Tuning a nanobody against a Myxococcota peptidoglycan binding-like domain

The starting design is a 120-residue nanobody that lays all three CDRs and some framework against its target, a peptidoglycan binding-like domain-containing protein from Myxococcota. Nothing here has been made or assayed; both the structures and the binding outcomes are computed.

Target sequence: MLKMGDRGPRVRVLQEKLVKLGYEPVKVDGIFGQITQWAVLNVQAMFGYTIDGLVGQGTQRLLDAQLGYGWCAKNEDAMLLALKAQGLVGRDRLGATWA

Starting nanobody: QVQLQESGGGLVQAGGSLRLSCAASGSILNMLFLDWDRQAPGKQRELVATILGFRTIKYADSVKGRFTISRDNAKNTVYLQMNSLKPEDTAVYYCNATQLLPGGRLREYWGQGTQVTVSS

A model of the two together, with the target as the first chain:
């Protein structure tokens, strides 16, 4: 079980996975800090897991499966839709789409 | 835990430009949303610009092509560059950030606002 405040090689491995999944703000420094927690919460929310920020067997298998499938957090509109589907976002983020 | 402070407001002639800044007392990298809102006298607060996650940006139709939201992660600062200002842009502008917390909860942080007044 990896969580906020943990350090070491297992955290570094986790961070490498998160960067490969498209969570590029994550720094691979072996320190489970706020940015690493943000990425874990985000991927848990995206796939309908318990949003607890804890990296146990379930979350590890999720990360490995999505890496194997080549999934990437490149479409943040899909992230918004997934969060809305879980009832996490109450405020509409503008009707027009552009970037 | 995070405090937001807006600056850069003021009086400007129509057609002019202003750059608003929103300084955060902590990291903005872990925010789900980084937003600028505005509230004109007698009107409801409206969302003007937003950054979703770490790369997606959206604007209200009324400001598209004139306003640009950006951030400097090293300075923990969010900006709003406002060009081609119109009297209709007169409002108090608010910075806000939304954090996703364990348990699926959202925590919002709001600045106190900065006045922008556009005269003809």
């Amino acid at each position: 079980m990896l969580k906020m405040g943990d350090r070491g090689p297992r955290v570094r491995v986790l961070q490498e996975k998160l960067v490969k999944l498209g969570y590029e703000p994550v720094k691979v420094d072996g320190i489970f800090g706020q940015i690493t927690q943000w990425a874990v919460l985000n991927v848990q929310a995206m796939f309908g897991y318990t949003i607890d920020g804890l990296v146990g067997q379930g979350t590890q298998r999720l990360l490995d499966a999505q890496l194997g499938y080549g999934w990437c957090a490149k479409n943040e509109d899909a992230m918004l839709l997934a969060l809305k589907a879980q009832g996490l976002v109450g405020r509409d983020r503008l009707g027009a789409t552009w970037a | 835990q995070v405090q937001l402070q807006e600056s850069g407001g003021g009086l400007v002639q129509a057609g002019g430009s202003l750059r608003l800044s929103c300084a955060a007392s902590g990291s903005i990298l872990n925010m789900l949303f980084l937003d600028w809102d505005r509230q004109a006298p007698g009107k409801q607060r409206e969302l003007v610009a937003t950054i979703l996650g770490f790369r997606t940006i959206k604007y209200a139709d009324s400001v598209k092509g004139r306003f640009t939201i950006s951030r400097d992660n090293a300075k923990n600062t969010v900006y709003l560059q406002m060009n081609s200002l119109k009297p209709e842009d007169t409002a108090v502008y608010y910075c806000n950030a939304t954090q996703l917390l364990p348990g699926g909860r959202l925590r919002e942080y709001w600045g106190q606002g900065t006045q922008v007044t556009v005269s003809s």

Numbering is sequential along each chain, not an antibody scheme. CDR1 rests on target Ile35, Trp38, Leu80 and Leu83. CDR2 hydrogen bonds with target Glu76 and sets its Phe54 against target Tyr23, Pro25 and Trp38, while CDR3 reaches target Leu41, Ile51 and Leu88. Binder Asp35 and Asp37 form salt bridges with target Arg91, and Asp35 also pairs with target Arg93. Each mutant is built on the baseline, meaning the best design so far.

1. Leucine 29 goes to valine and arginine 55 to tyrosine. Leu29 rests on target Ile35, and Arg55 pairs with target Glu24. Following these substitutions, the target is predicted to be bound about as well as by the baseline, which stays. Val29 touches target Pro25 and Ile35, while Tyr55 hydrogen bonds to Glu24 and leans on target Lys74, perhaps offsetting the lost salt bridge.

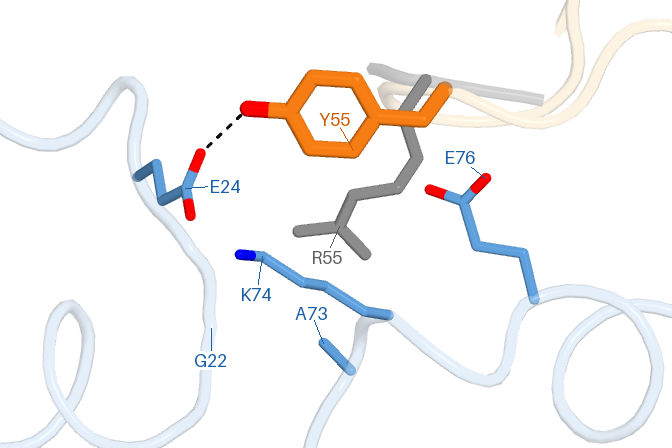
Arginine 55 to tyrosine, with the old side chain gray, the new one orange and target residues, including Glu24, Lys74 and Glu76, blue. Dashes in these pictures mark polar contacts in a single prediction; the description keeps to bonds found in a majority of the models.

2. This mutant takes phenylalanine 33 to histidine, phenylalanine 54 to isoleucine and tyrosine 59 to leucine. Phe33 contacts target Leu80, Val89 and Arg93, Phe54 sits against target Trp38, and Tyr59 is peripheral. Predicted binding strength shrinks. The nanobody cannot be placed reliably, so blaming the lost phenylalanines is only a guess.

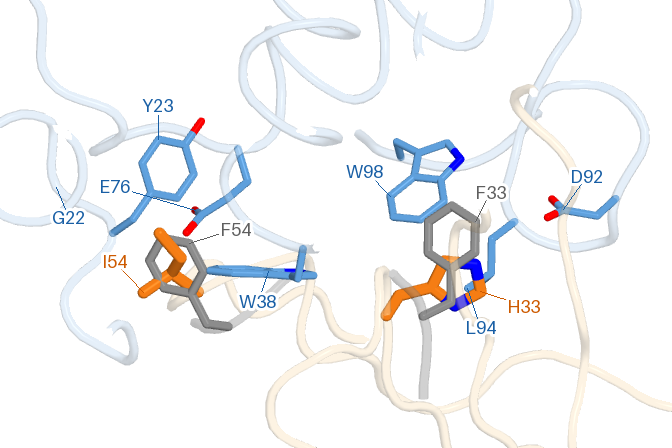
Phenylalanine 54 to isoleucine and phenylalanine 33 to histidine, with target Tyr23, Trp38, Glu76 and Leu94.

3. Glycine 53 goes to glutamine and leucine 101 to phenylalanine. Gly53 only grazes target Glu76 and Met79, as Leu101 does target Leu41 and Ile51. In the model, this mutant seems to bind far more strongly, and it becomes the baseline. Gln53 packs against target Pro25 and Trp38 and makes a backbone hydrogen bond to Glu76, although binder Arg55 loses its salt bridge. Phe101 stays peripheral, so filling space at 53 is the likelier cause, but the two are not tested apart.

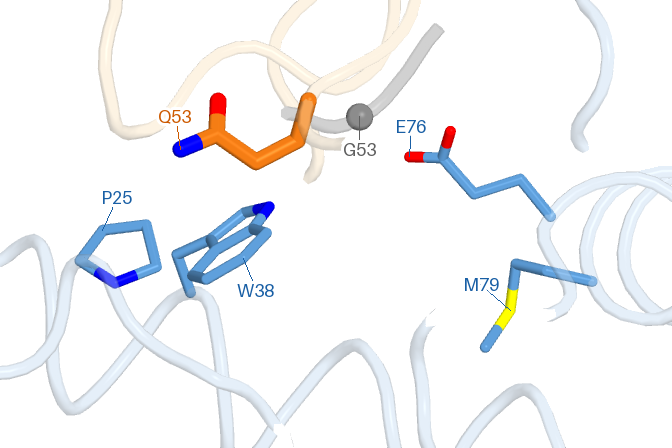
Glycine 53 to glutamine, with target Pro25, Trp38, Glu76 and Met79.

4. Glycine 103, whose backbone hydrogen bonds to that of target Ile51, goes to isoleucine. Following this substitution, the target is expected to be bound worse than by the baseline. Ile103 makes little contact, and the bond passes to binder Gly104. A branched residue may distort a turn that suits glycine.

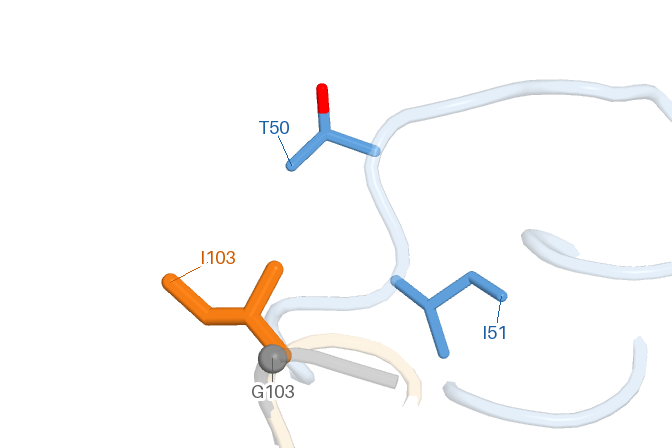
Glycine 103 to isoleucine, with target Thr50 and Ile51.

5. Glutamine 53, lying against target Pro25 and Trp38, goes to lysine. For this mutant, computed binding strength shrinks sharply. No dependable pose emerges, but partly burying a positive charge beside these nonpolar rings could be costly.

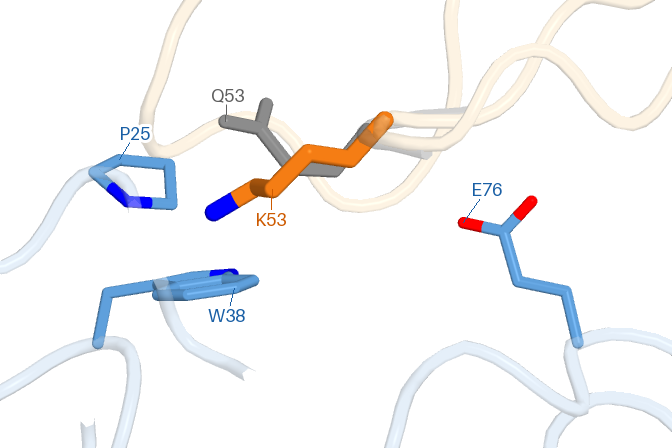
Glutamine 53 to lysine, with target Pro25, Trp38 and Glu76.

6. Leucine 32 goes to proline, leucine 52 to serine and threonine 98 to valine. Leu32 contacts target Leu83, Leu52 covers target Glu76 and Leu80, and Thr98 brushes target Arg93. The prediction suggests far weaker binding than the baseline's. The placement is uncertain; lost leucine packing and proline's constraint on CDR1 are both plausible causes.

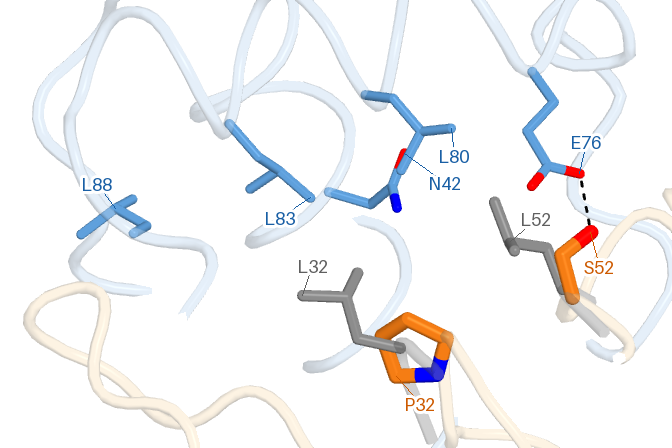
Leucine 52 to serine and leucine 32 to proline, with target Glu76, Leu80 and Leu83.

7. Threonine 98 goes to glutamine and proline 102 to isoleucine. Thr98 skims target Arg93, while Pro102 rests on target Gln37, Leu41 and Asp52. With these substitutions, the target is predicted to be bound less well. Gln98 adds nothing evident, Ile102 misses Gln37, and binder Phe33 leaves target Val89. Proline may help hold CDR3 in shape.

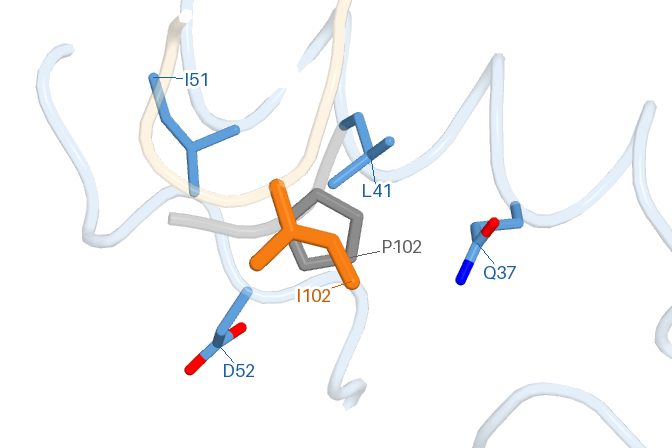
Proline 102 to isoleucine, with target Gln37, Leu41 and Asp52.

8. Here asparagine 96 goes to lysine, leucine 100 to proline and glycine 104 to arginine. Asn96 hydrogen bonds to target Arg91, Leu100 covers target Leu41 and Ile51, and Gly104 touches little. Modelled binding strength falls steeply. The nanobody shifts, Pro100 loses Ile51, and binder Asp35 loses its salt bridge to Arg91. Lys96 lands near target Arg93, so charge repulsion probably contributes.

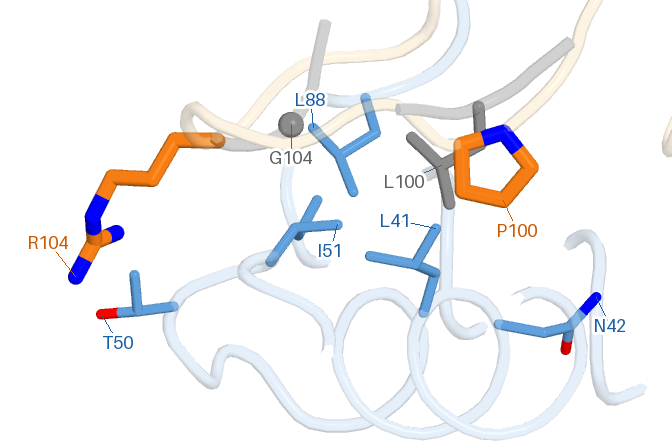
Leucine 100 to proline and glycine 104 to arginine, with target Leu41, Ile51 and Leu88.

9. Phenylalanine 33 goes to leucine, leucine 100 to glycine and leucine 106 to phenylalanine. Their target partners include Leu80, Leu41 and Leu88, respectively. This mutant appears, by prediction, to bind far less strongly than the baseline. There is no trustworthy pose to inspect, though shrinking two hydrophobic contacts at once is a reasonable suspect.

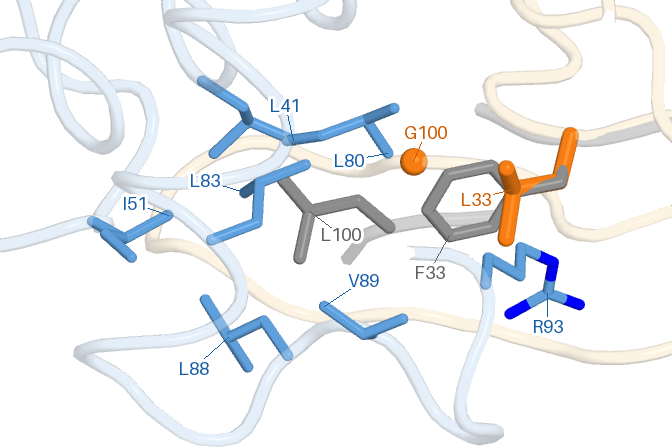
Phenylalanine 33 to leucine and leucine 100 to glycine, laid onto the baseline's pose, with target Leu41, Ile51, Leu80 and Arg93.

10. Phenylalanine 33 goes to alanine and phenylalanine 54 to tryptophan. Phe33 lies on target Leu80, Val89 and Arg93, and Phe54 nestles among target Tyr23, Trp38, Ala73 and their neighbours. After these substitutions, the target is expected to be bound far worse. The model finds no convincing arrangement. Alanine may leave a hollow, tryptophan may be too large, or both.

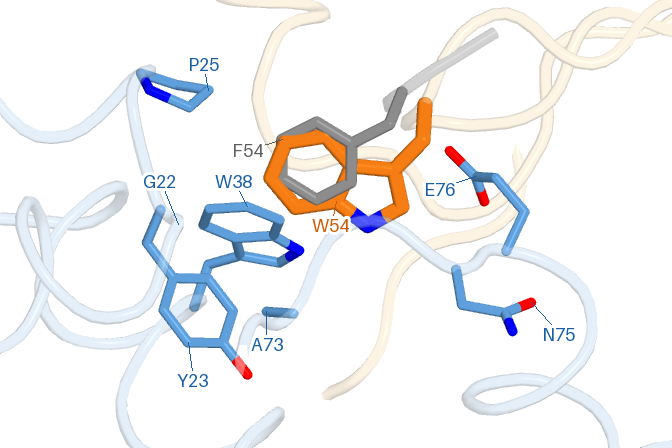
Phenylalanine 54 to tryptophan, with target Tyr23, Pro25, Trp38 and Ala73.

11. Asparagine 30 goes to valine. Asn30 hydrogen bonds to target Gln34 and touches target Ile35 and Trp38. For this mutant, predicted binding strength grows, and it becomes the baseline. Val30 packs against Gln34 and Ile35. This largely nonpolar helix face probably rewards a small hydrophobe more than a hydrogen bond that competes with water.

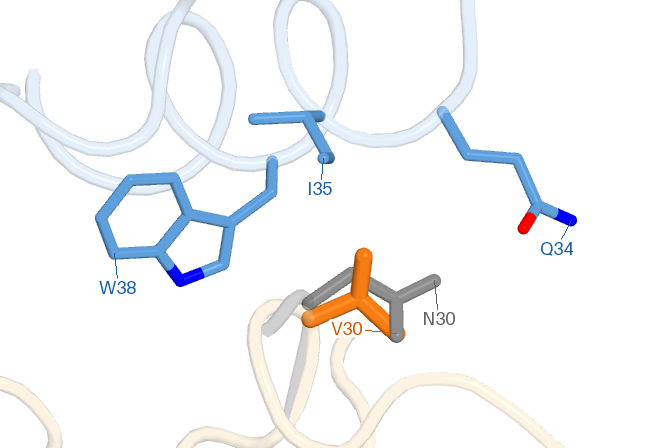
Asparagine 30 to valine, with target Gln34, Ile35 and Trp38.

12. Glutamine 53 goes to valine and leucine 106 to phenylalanine. Gln53 lies on target Trp38, and Leu106 on target Leu88. As modelled, the mutant seems to bind less strongly than the baseline. Val53 keeps both Trp38 and the backbone bond to target Glu76, and Phe106 adds target Val89, so the contacts don't explain the decline.

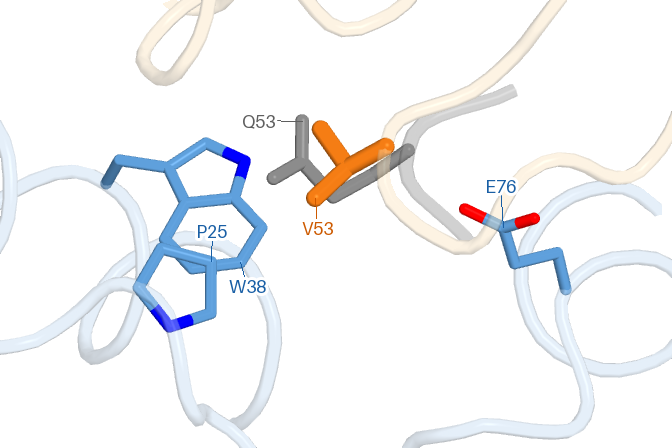
Glutamine 53 to valine, with target Pro25, Trp38 and Glu76.

13. Leucine 29, tyrosine 59 and phenylalanine 101 all go to isoleucine. Leu29 contacts target Pro25 and Ile35, while the other two touch little or nothing. Following these substitutions, the target is predicted to be bound better, and all three enter the baseline. Ile29 adds packing and a backbone hydrogen bond to target Trp38, and binder Gln53 now hydrogen bonds to target Trp38 and Asn42. Ile59 and Ile101 remain marginal. A closer fit around Trp38 is the likely reason, though no single substitution can take the credit.

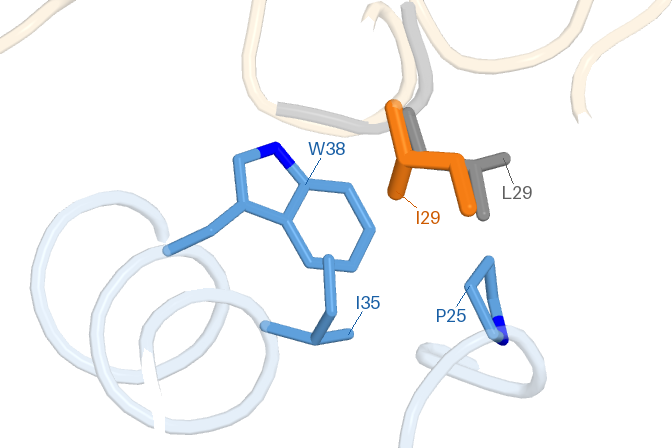
Leucine 29 to isoleucine, with target Pro25, Ile35 and Trp38.

14. Threonine 50 goes to isoleucine, leucine 100 to valine and leucine 106 to glycine. Binder Thr50 contacts target Arg93, Leu100 meets target Leu41 and Ile51, and Leu106 meets target Leu88. Computed binding strength drops greatly. Ile50 touches target Trp98 instead, and Val100 and Gly106 hardly reach their partners, suggesting that CDR3 needs the longer side chains.

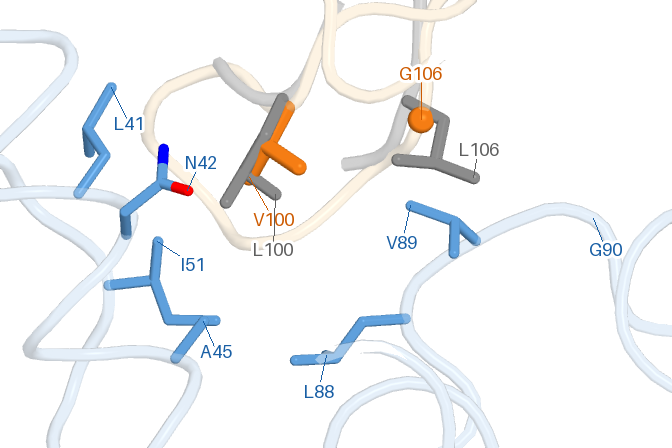
Leucine 100 to valine and leucine 106 to glycine, with target Leu41, Ile51 and Leu88.

15. Glutamine 53, hydrogen bonded to target Trp38 and Asn42, goes to arginine. The prediction is that this mutant binds far less strongly than the baseline. Arg53 still lies against Trp38 but loses both of those bonds, and binder Ile29 loses its hold on Trp38 too. As with lysine, a long cation seems ill suited here.

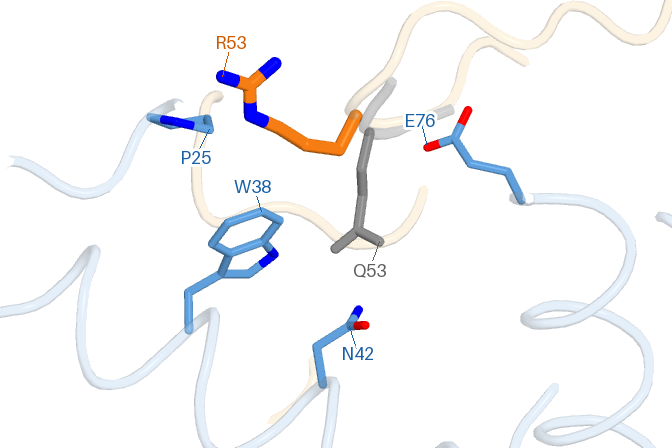
Glutamine 53 to arginine, with target Pro25, Trp38, Asn42 and Glu76.

16. Serine 27 goes to aspartate and proline 102 to glycine. Ser27 skims target Gln34 and Ile35, while Pro102 sits on target Gln37 and Leu41. With this pair, the target is expected to be bound far worse. Asp27 stays peripheral, and Gly102 gives up proline's packing. That loss and a floppier loop may be responsible, though the added charge cannot be ruled out.

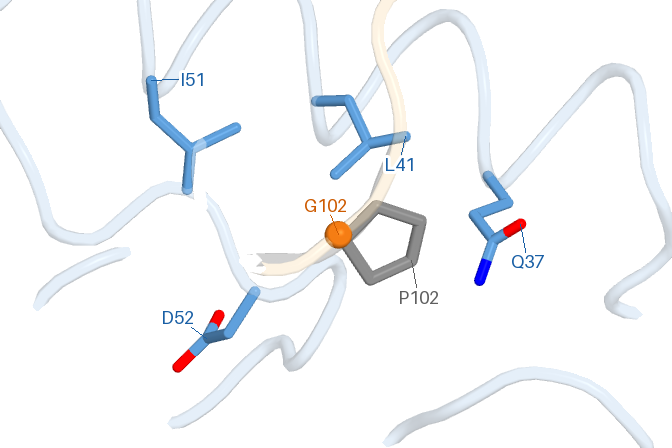
Proline 102 to glycine, with target Gln37, Leu41 and Ile51.

17. Leucine 32 goes to valine, glutamine 53 to tyrosine and phenylalanine 54 to valine. Leu32 touches target Leu83, and the other two meet target Trp38. For this mutant, predicted binding strength declines. Val32 loses steady contact, Tyr53 lacks the hydrogen bonds to target Trp38 and Asn42, and Val54 retains only target Glu76. Any of these losses could contribute.

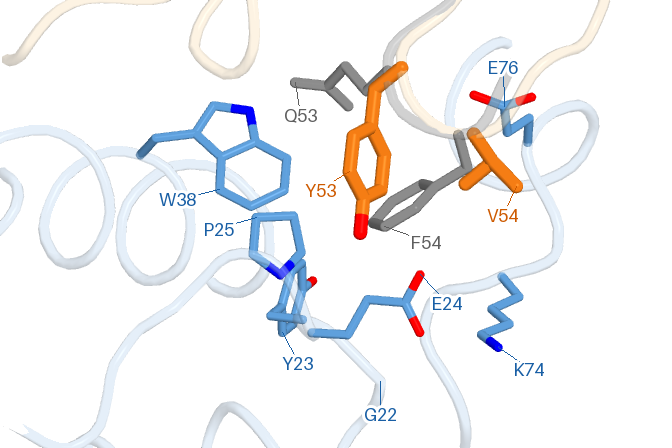
Phenylalanine 54 to valine and glutamine 53 to tyrosine, with target Tyr23, Trp38 and Glu76.

18. Glutamine 53 goes back to glycine and leucine 106 to alanine. Gln53 bonds to target Trp38 and Asn42, and Leu106 rests on target Leu88. In the model, this mutant appears to bind far less strongly than the baseline. Both positions lose nearly all contact, and binder Ile29 comes away from Trp38. Binder Arg55 regains its salt bridge with target Glu24, apparently too little compensation.

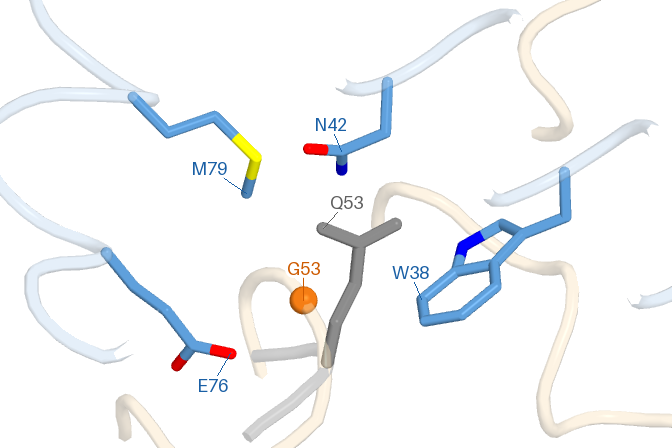
Glutamine 53 to glycine, with target Trp38, Asn42 and Glu76.

The best design overall is mutant 13, carrying Ile29, Val30, Gln53, Ile59 and Ile101. It is predicted to bind far better than the start, with a confidently modelled interface.

Final nanobody: QVQLQESGGGLVQAGGSLRLSCAASGSIIVMLFLDWDRQAPGKQRELVATILQFRTIKIADSVKGRFTISRDNAKNTVYLQMNSLKPEDTAVYYCNATQLIPGGRLREYWGQGTQVTVSS

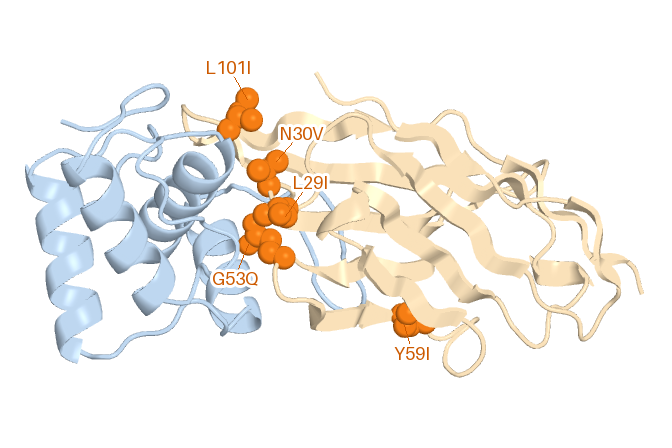
The whole final complex, with the target pale blue, the binder pale orange and side chains that differ from the start as orange spheres.

The predictions favor a binder that closely surrounds target Trp38, with aliphatic side chains at binder positions 29 and 30, phenylalanine at 54 and a neutral glutamine at 53 that can both pack and hydrogen bond. They also favor keeping binder Leu32, Phe33 and Leu52 over target Leu80 and Leu83. In CDR3, the preferred residues are leucines at 100 and 106 for reach, proline at 102 and glycine at 103. Facing target Arg91 and Arg93, the best design keeps the acidic Asp35 and Asp37 and the neutral, polar Asn96 and Thr98.

The clearest things to avoid, each from a single substitution, are lysine or arginine at binder position 53 and isoleucine at 103. The predictions also disfavor a positive charge at 96, replacing Phe33, Phe54 or Pro102, and trimming the binder's leucines at 32, 52, 100 or 106, though that evidence comes only from combined substitutions.